# Mutating a minibinder against a bacterial DUF1919 domain-containing protein

Target, a bacterial DUF1919 domain-containing protein: MTMRIKFLRNIEKKVKGIINRLFINKTEFSIISNNCWGTFIYKKYGLNYQSPFVNLFVFAPDYIELLENFSMKILRNISFIEHKDSRHKEELISLGIYESDYPIGVLEDKYELHFLHYSTQKDAKEKWLKRINRINTKKLIFKFSAD

Starting minibinder: MKKTDYKVGDKVKLPKMAQELTGAKYGVIVDVEYEEDGKVLLYIHTKKGNNTLIIPDVTLEQLNKIVKKVKQ

Computed backbone of the complex, before any changes:
Amino acid sequence: MTMRIKFLRNIEKKVKGIINRLFINKTEFSIISNNCWGTFIYKKYGLNYQSPFVNLFVFAPDYIELLENFSMKILRNISFIEHKDSRHKEELISLGIYESDYPIGVLEDKYELHFLHYSTQKDAKEKWLKRINRINTKKLIFKFSAD
Amino acid sequence: MKKTDYKVGDKVKLPKMAQELTGAKYGVIVDVEYEEDGKVLLYIHTKKGNNTLIIPDVTLEQLNKIVKKVKQ
Repeated sequence: MTMRIKFLRNIEKKVKGIINRLFINKTEFSIISNNCWGTFIYKKYGLNYQSPFVNLFVFAPDYIELLENFSMKILRNISFIEHKDSRHKEELISLGIYESDYPIGVLEDKYELHFLHYSTQKDAKEKWLKRINRINTKKLIFKFSAD
Repeated sequence: MKKTDYKVGDKVKLPKMAQELTGAKYGVIVDVEYEEDGKVLLYIHTKKGNNTLIIPDVTLEQLNKIVKKVKQ
């Protein structure tokens, strides 16, 4: 508990300089992140979500491959699987979330989107498809978390 | 071995996702901040336009996986 709180506060301090530079002239930016880092930033500064990568996580191998093999059509081609069918089943068990009741989306049958903070497949899909149209390409933040 | 392997003015090849989102294959480093813990904050402007890409809080090893420095 204490270590996670200190970790988040240290990240917050480092990001403050970025946010200050963005707020000087503009408040619109899109965060592409493999965890809830972007969600935290949008919430802390009272900003509307301008990215589909919020309230979810992506395992690092999937995230790296998505970054390297990306095409725009990939974002719209989403399907859903059960936890037992995840390619990252062992990691889900290790994290203690294999039995959790959240939707797992898959882009192009390859890149898993773990919608940890969503209740239903329908809600996750609707918000994903809505938010991919909100990406502001003028200011992009690419956050990579290795954990 | 040098912490300044990325510097202002360097041309980098962007990851495919950034290329597709911005329409630019390359960018130029316009600012770089090195932290005492060895982490880097990188600001990139696209060659094509006024897109700003920010890559915060990464090690040099992680950064090398995200962008590719373009030789002269």

Every structure and every effect on binding described here came from computation, not from experiment.

## 1. Binder positions 16 and 18

Lysine 16 to glutamate with alanine 18 to glutamate was a predicted regression from the starting design, the first incumbent. In the binder's first helix, Lys16 had rested against target Glu68 and Phe70, and Ala18 against target Phe142. The variant could not be placed reliably, perhaps because it put negative charges beside an acid and an aromatic ring.

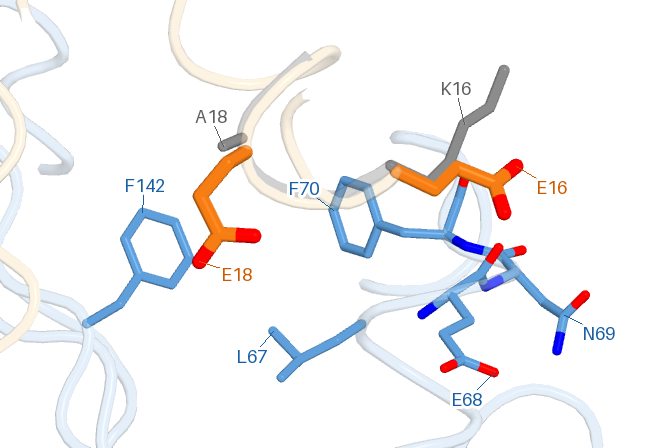
Glutamates 16 and 18 overlaid on the earlier pose near target Glu68, Phe70 and Phe142, with old side chains gray, new ones orange and target residues blue. Only one of the repeated predictions is pictured each time, with dashes for its possible hydrogen bonds; the text counts only contacts that most of the models share.

## 2. Binder position 56

Within the binder, proline 56 to glutamate left predicted affinity about the same, and the incumbent stayed. Pro56, on the fourth strand, had touched target Ile18, Trp37, Ile141 and Lys143. In a shifted pose, Glu56 formed a salt bridge with target Lys143 and backbone hydrogen bonds with Phe144 and Ala146. Bonds lost to target Thr137 and Lys138 may have offset these gains.

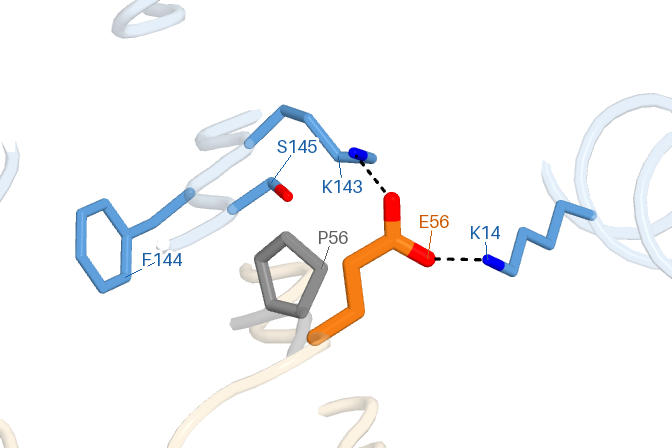
Proline 56 to glutamate in the new pose, near target Lys14, Lys143 and Phe144.

## 3. Binder positions 17 and 54

Methionine 17 to serine and isoleucine 54 to leucine, applied together, yielded a looser predicted binder. Met17 had nestled among target Ile32, Phe53, Leu67, Phe70 and Phe142, while Ile54 met target Ile18, Leu22 and Ile141. No dependable pose emerged. Small, polar serine probably left the hydrophobic pocket unfilled, though the leucine may also have contributed.

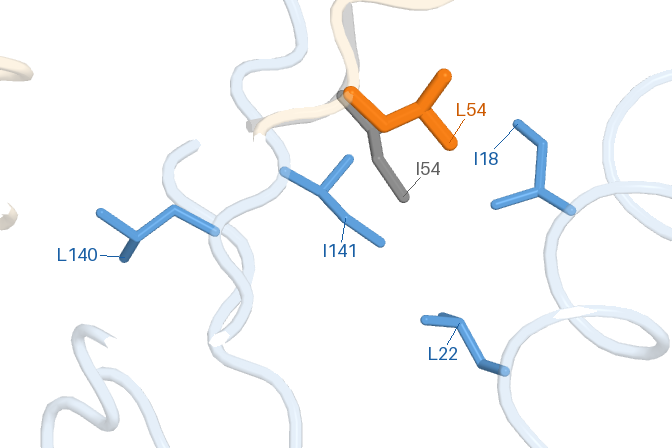
Isoleucine 54 to leucine on the earlier pose, near target Ile18, Leu22 and Ile141.

## 4. Binder positions 20 and 52

Scoring placed glutamate 20 to lysine with threonine 52 to proline below the incumbent. Glu20 had contacted target Phe70 and Ser71, and the Thr52 backbone had paired with target Lys138 and Leu140. The variant's pose was uncertain. Proline lacks an amide hydrogen and plausibly disrupted that pairing, but its effect was not isolated.

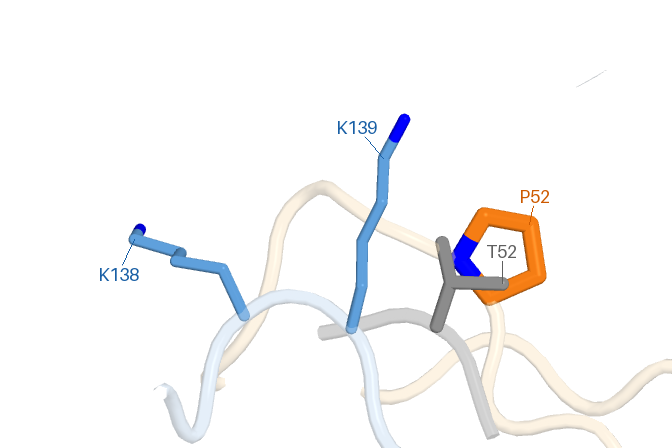
Threonine 52 to proline on the earlier pose, beside target Lys138 and Lys139.

## 5. Binder position 65

Under lysine 65 to arginine, the modelled interface became stronger, and this variant became the incumbent. Lys65, in the second helix, had grazed target Glu68; arginine also brushed target Ile64. Elsewhere, binder Lys16 gained contact with target Asn69, and binder Met17 with target Leu66. The faint local contacts did not clearly explain the gain.

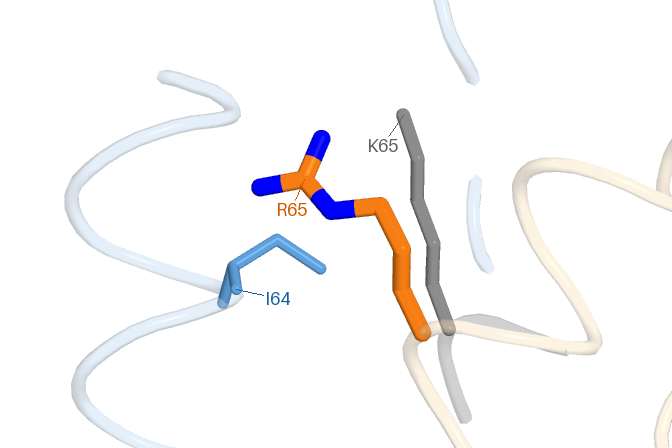
Lysine 65 to arginine beside target Ile64.

## 6. Binder positions 54 and 65

Isoleucine 54 to arginine with arginine 65 to lysine was a computed step back from the incumbent. No trustworthy pose was found. The variant undid the previous gain and put a charge where isoleucine had met hydrophobic target Ile18, Leu22 and Ile141, so either mutation could have been responsible.

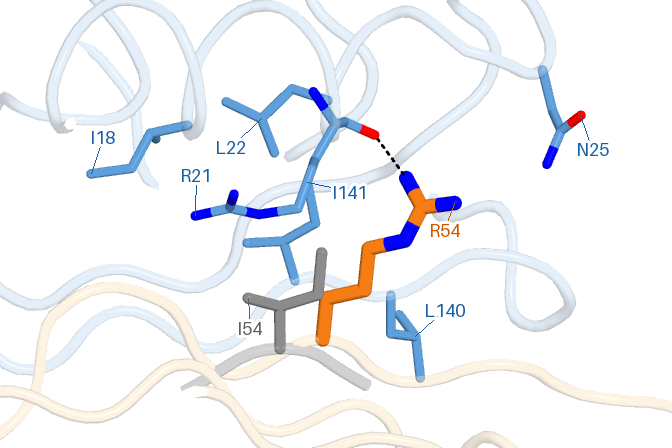
Isoleucine 54 to arginine near target Ile18, Arg21, Leu22 and Ile141.

## 7. Binder positions 21 and 35

Within the binder, leucine 21 to alanine with glutamate 35 to lysine sharply decreased predicted affinity. Leu21 had lain against target Met72, Thr137 and Leu140, whereas Glu35 had no consistent partner. The variant's placement was unreliable, but the loss of leucine's hydrophobic bulk seemed the likelier cause.

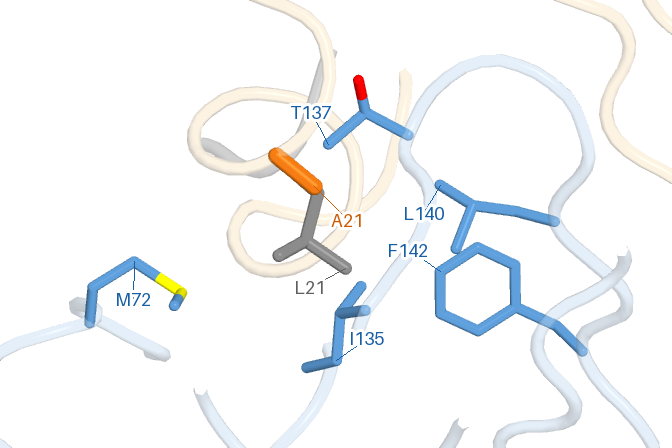
Leucine 21 to alanine near target Met72, Thr137 and Leu140.

## 8. Binder position 16

Lysine 16 to glutamate, applied alone, yielded a binder expected to hold more loosely. Lys16 had contacted target Glu68, Asn69 and Phe70, with a backbone bond to Leu67. No clear pose emerged, leaving repulsion from target Glu68 as an inference. This mutation could therefore account for at least part of the first variant's loss.

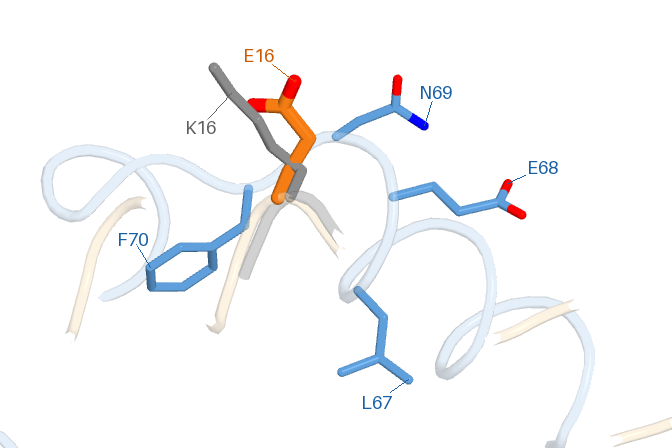
Lysine 16 to glutamate beside target Leu67, Glu68, Asn69 and Phe70.

## 9. Binder positions 18 and 56

Scoring put alanine 18 to leucine with proline 56 to glutamate above the incumbent, and both were kept. Leu18 offered target Phe142 a larger hydrophobic side chain. Glu56 again formed a salt bridge to target Lys143 and backbone bonds to Phe144 and Ala146. The binder's fourth strand slid along the target's strand, and binder Asp31 lost its salt bridge to target Arg21. Since Glu56 alone had been neutral in the starting design, the gain may have needed Leu18 or the combination.

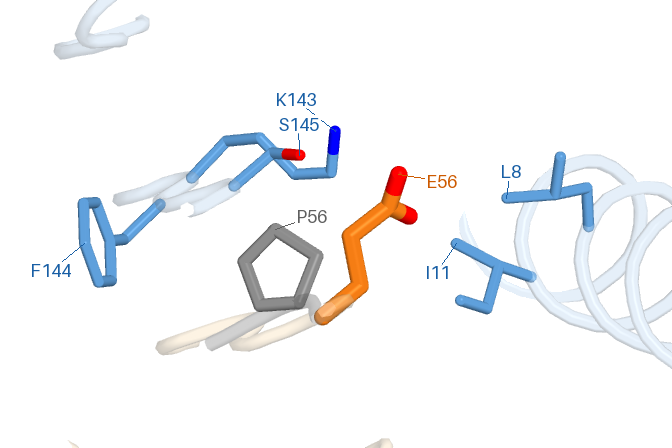
Proline 56 to glutamate in the new pose, near target Ile11, Lys143 and Phe144.

## 10. Binder position 54

With isoleucine 54 to tyrosine, the predicted interface grew stronger, giving a new incumbent. Tyrosine preserved the backbone bonds to target Phe142 and Phe144 and the contact with Lys143, and also reached target Ile11. Its broad ring may have covered this surface better.

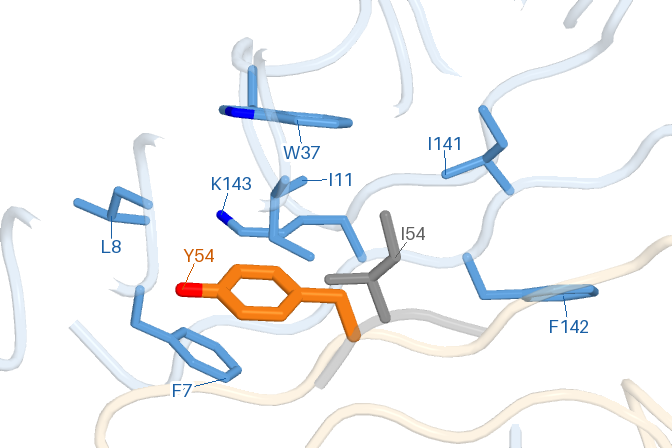
Isoleucine 54 to tyrosine near target Ile11, Trp37, Ile141 and Lys143.

## 11. Binder position 54

Tyrosine 54 to phenylalanine brought no appreciable predicted change, so tyrosine stayed. Phenylalanine retained the backbone pairing and the contact with target Lys143, but not with Ile11. This suggested that the ring mattered more than either the hydroxyl or the reach to target Ile11.

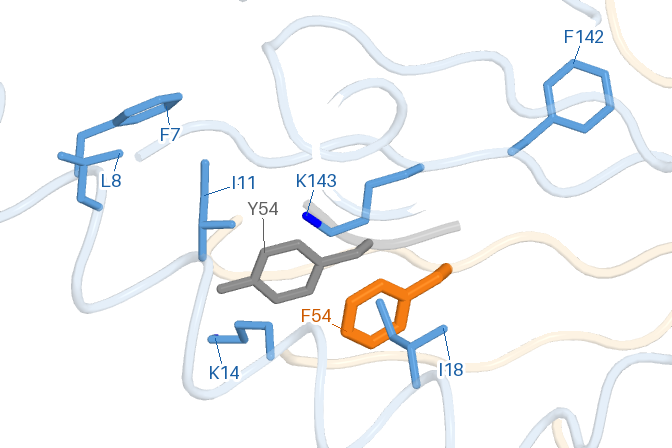
Tyrosine 54 to phenylalanine near target Ile11, Phe142 and Lys143.

## 12. Binder positions 51 and 56

Within the binder, asparagine 51 to leucine with glutamate 56 to leucine decreased computed affinity. Asn51 had touched target Leu140; Leu51 bonded to that residue's backbone and reached target Leu22. Leu56, however, only skimmed target Phe144, giving up the Lys143 salt bridge and the backbone bonds to Phe144 and Ala146. Those losses probably outweighed the new contacts.

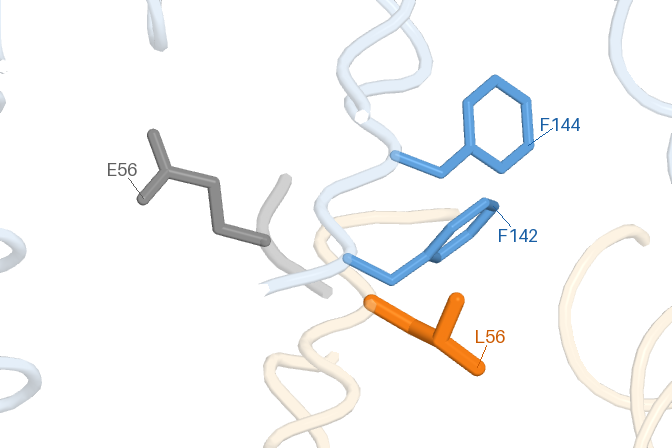
Glutamate 56 to leucine in the new pose, near target Phe142 and Phe144.

## 13. Binder positions 54 and 55

Tyrosine 54 to glutamate and isoleucine 55 to valine yielded a far looser predicted binder. In a shifted pose, Glu54 kept its backbone bonds but lost the ring's contacts with target Ile11 and Lys143. Val55, like isoleucine, scarcely reached target Phe144. Losing the ring was the likelier cause, and new salt bridges elsewhere did not compensate.

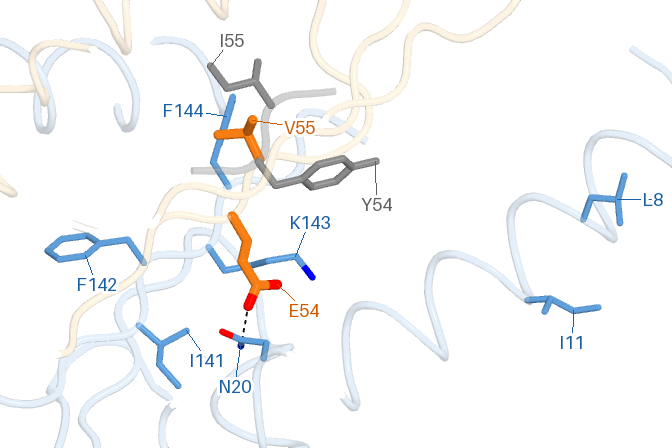
Tyrosine 54 to glutamate and isoleucine 55 to valine near target Ile11, Lys143 and Phe144.

## 14. Binder positions 35 and 52

Scoring ranked glutamate 35 to lysine with threonine 52 to tryptophan above the incumbent, and both were carried forward. Glu35 had grazed target Arg4, while Lys35 found no steady partner. Trp52 kept threonine's backbone bonds to target Leu140 and Phe142, and binder Tyr54 traded target Ile11 for Ile18. These contacts left the gain unexplained, although tolerance of Lys35 here pointed further toward Ala21 as the problem in variant 7.

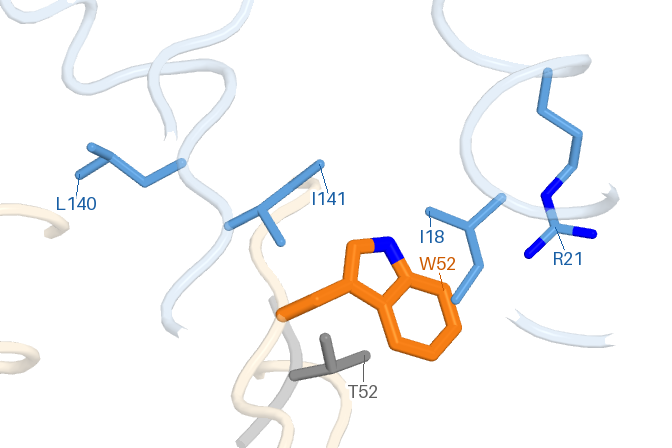
Threonine 52 to tryptophan near target Ile18, Arg21, Leu140 and Ile141.

## 15. Binder positions 22 and 55

Under threonine 22 to serine and isoleucine 55 to leucine, the modelled interface strengthened, and the variant became the incumbent. Ser22 touched target Leu140 more lightly than threonine had. Leu55 settled against target Phe144, which isoleucine had only brushed, and binder Gln62 also gained contact with that ring. Better packing there was a plausible reason, though neither mutation was tested alone.

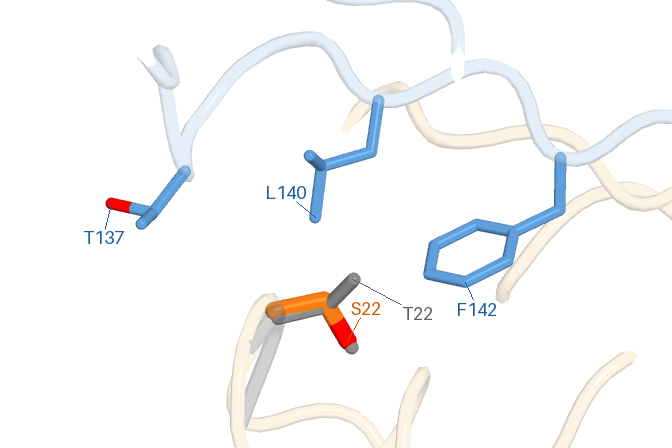
Threonine 22 to serine near target Thr137, Leu140 and Phe142.

## 16. Binder positions 53 and 65

Leucine 53 to valine with arginine 65 to phenylalanine was a large predicted regression. Val53 still met target Phe142, but binder Met17 lost contact with that ring. Phe65 lay against target Ile64 and Glu68 without arginine's salt bridge to the latter. Both thinner packing and the missing charge pair may have contributed.

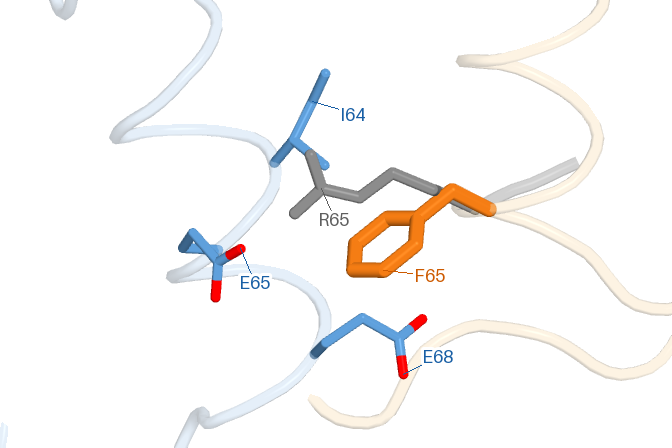
Arginine 65 to phenylalanine in the new pose, near target Ile64, Glu65 and Glu68.

## 17. Binder positions 17 and 51

Within the binder, methionine 17 to phenylalanine with asparagine 51 to arginine greatly decreased expected affinity. Of methionine's pocket, Phe17 reached only target Phe70 and Phe142, and the backbone bonds to target Leu67 disappeared. Arg51 bonded to the backbone of target Thr137 instead of Leu140. The rigid ring probably could not enter where flexible methionine had fitted, though arginine may have shared the blame.

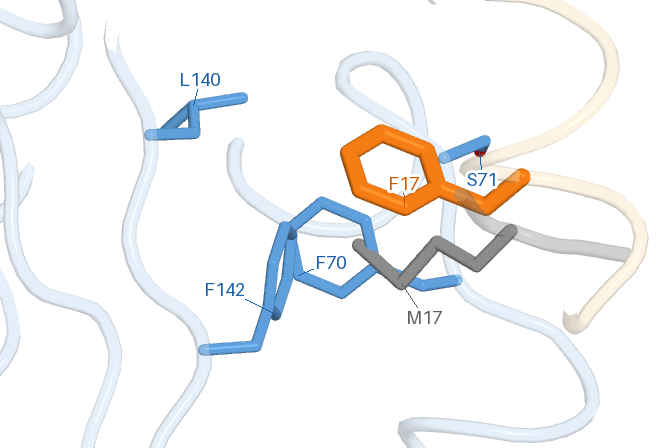
Methionine 17 to phenylalanine in the new pose, near target Phe70 and Phe142.

## 18. Binder positions 51 and 58

Asparagine 51 to glutamate and valine 58 to methionine produced a looser binder in the prediction. Met58 kept valine's contact with target Phe144 and added Tyr63. Glu51 lost the hydrogen bond to the backbone of target Leu140, plausibly because a carboxylate cannot donate one. Binder Lys16 and Met17 also shed contacts, so the cause remained uncertain.

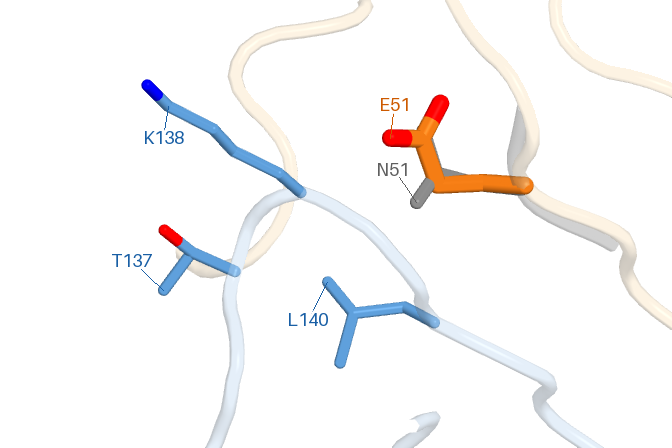
Asparagine 51 to glutamate in the new pose, near target Thr137, Lys138 and Leu140.

## 19. Binder position 18

Scoring placed leucine 18 to valine about level with the incumbent, which was retained. Both side chains contacted target Phe142, suggesting that either hydrophobic residue sufficed. Binder Lys16 lost a contact with target Glu68 and a hydrogen bond to Phe70 without evident cost.

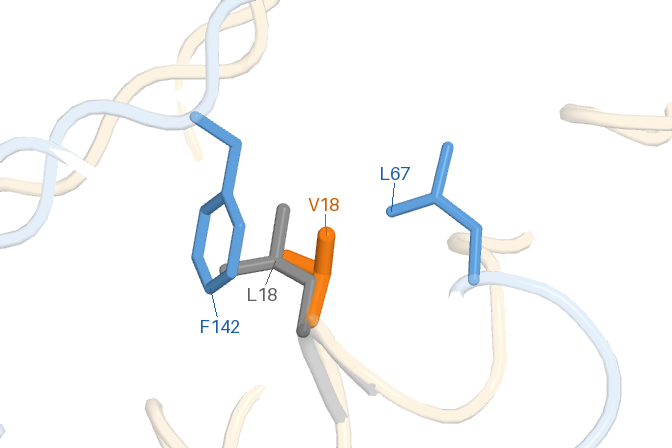
Leucine 18 to valine in the new pose, near target Leu67 and Phe142.

## The final design and what the target wants

The best design was variant 15, predicted to bind far better than the start, with a confidently modelled interface. It carried Leu18, Ser22, Lys35, Trp52, Tyr54, Leu55, Glu56 and Arg65.

Final sequence: MKKTDYKVGDKVKLPKMLQELSGAKYGVIVDVEYKEDGKVLLYIHTKKGNNWLYLEDVTLEQLNRIVKKVKQ

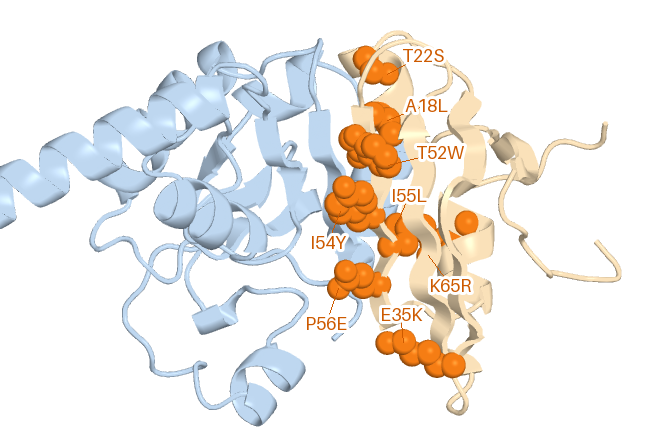
The whole final complex, with the target pale blue, the binder pale orange and side chains that differ from the start as orange spheres.

The predictions favored a binder strand whose positions 52, 54 and 56 paired with the target backbone from Leu140 to Ala146. Along it, they preferred an aromatic ring at 54 and, in combination with other mutations, leucine at 55 against target Phe144 and glutamate at 56 beside target Lys143. Binder Asn51 supplied a hydrogen bond, and Leu53 covered target Phe142.

In the binder's helices, they favored flexible methionine at 17 in the pocket around target Leu67 and Phe70, leucine or valine at 18, leucine at 21, and positive Lys16 and Arg65 near target Glu68.

Glutamate at binder position 16 was the clearest thing to avoid. Paired mutations also argued, less directly, against serine or phenylalanine at 17, alanine at 21, replacing Asn51, proline at 52, valine at 53, a charge at 54, and hydrophobic replacements for the salt bridges at 56 and 65.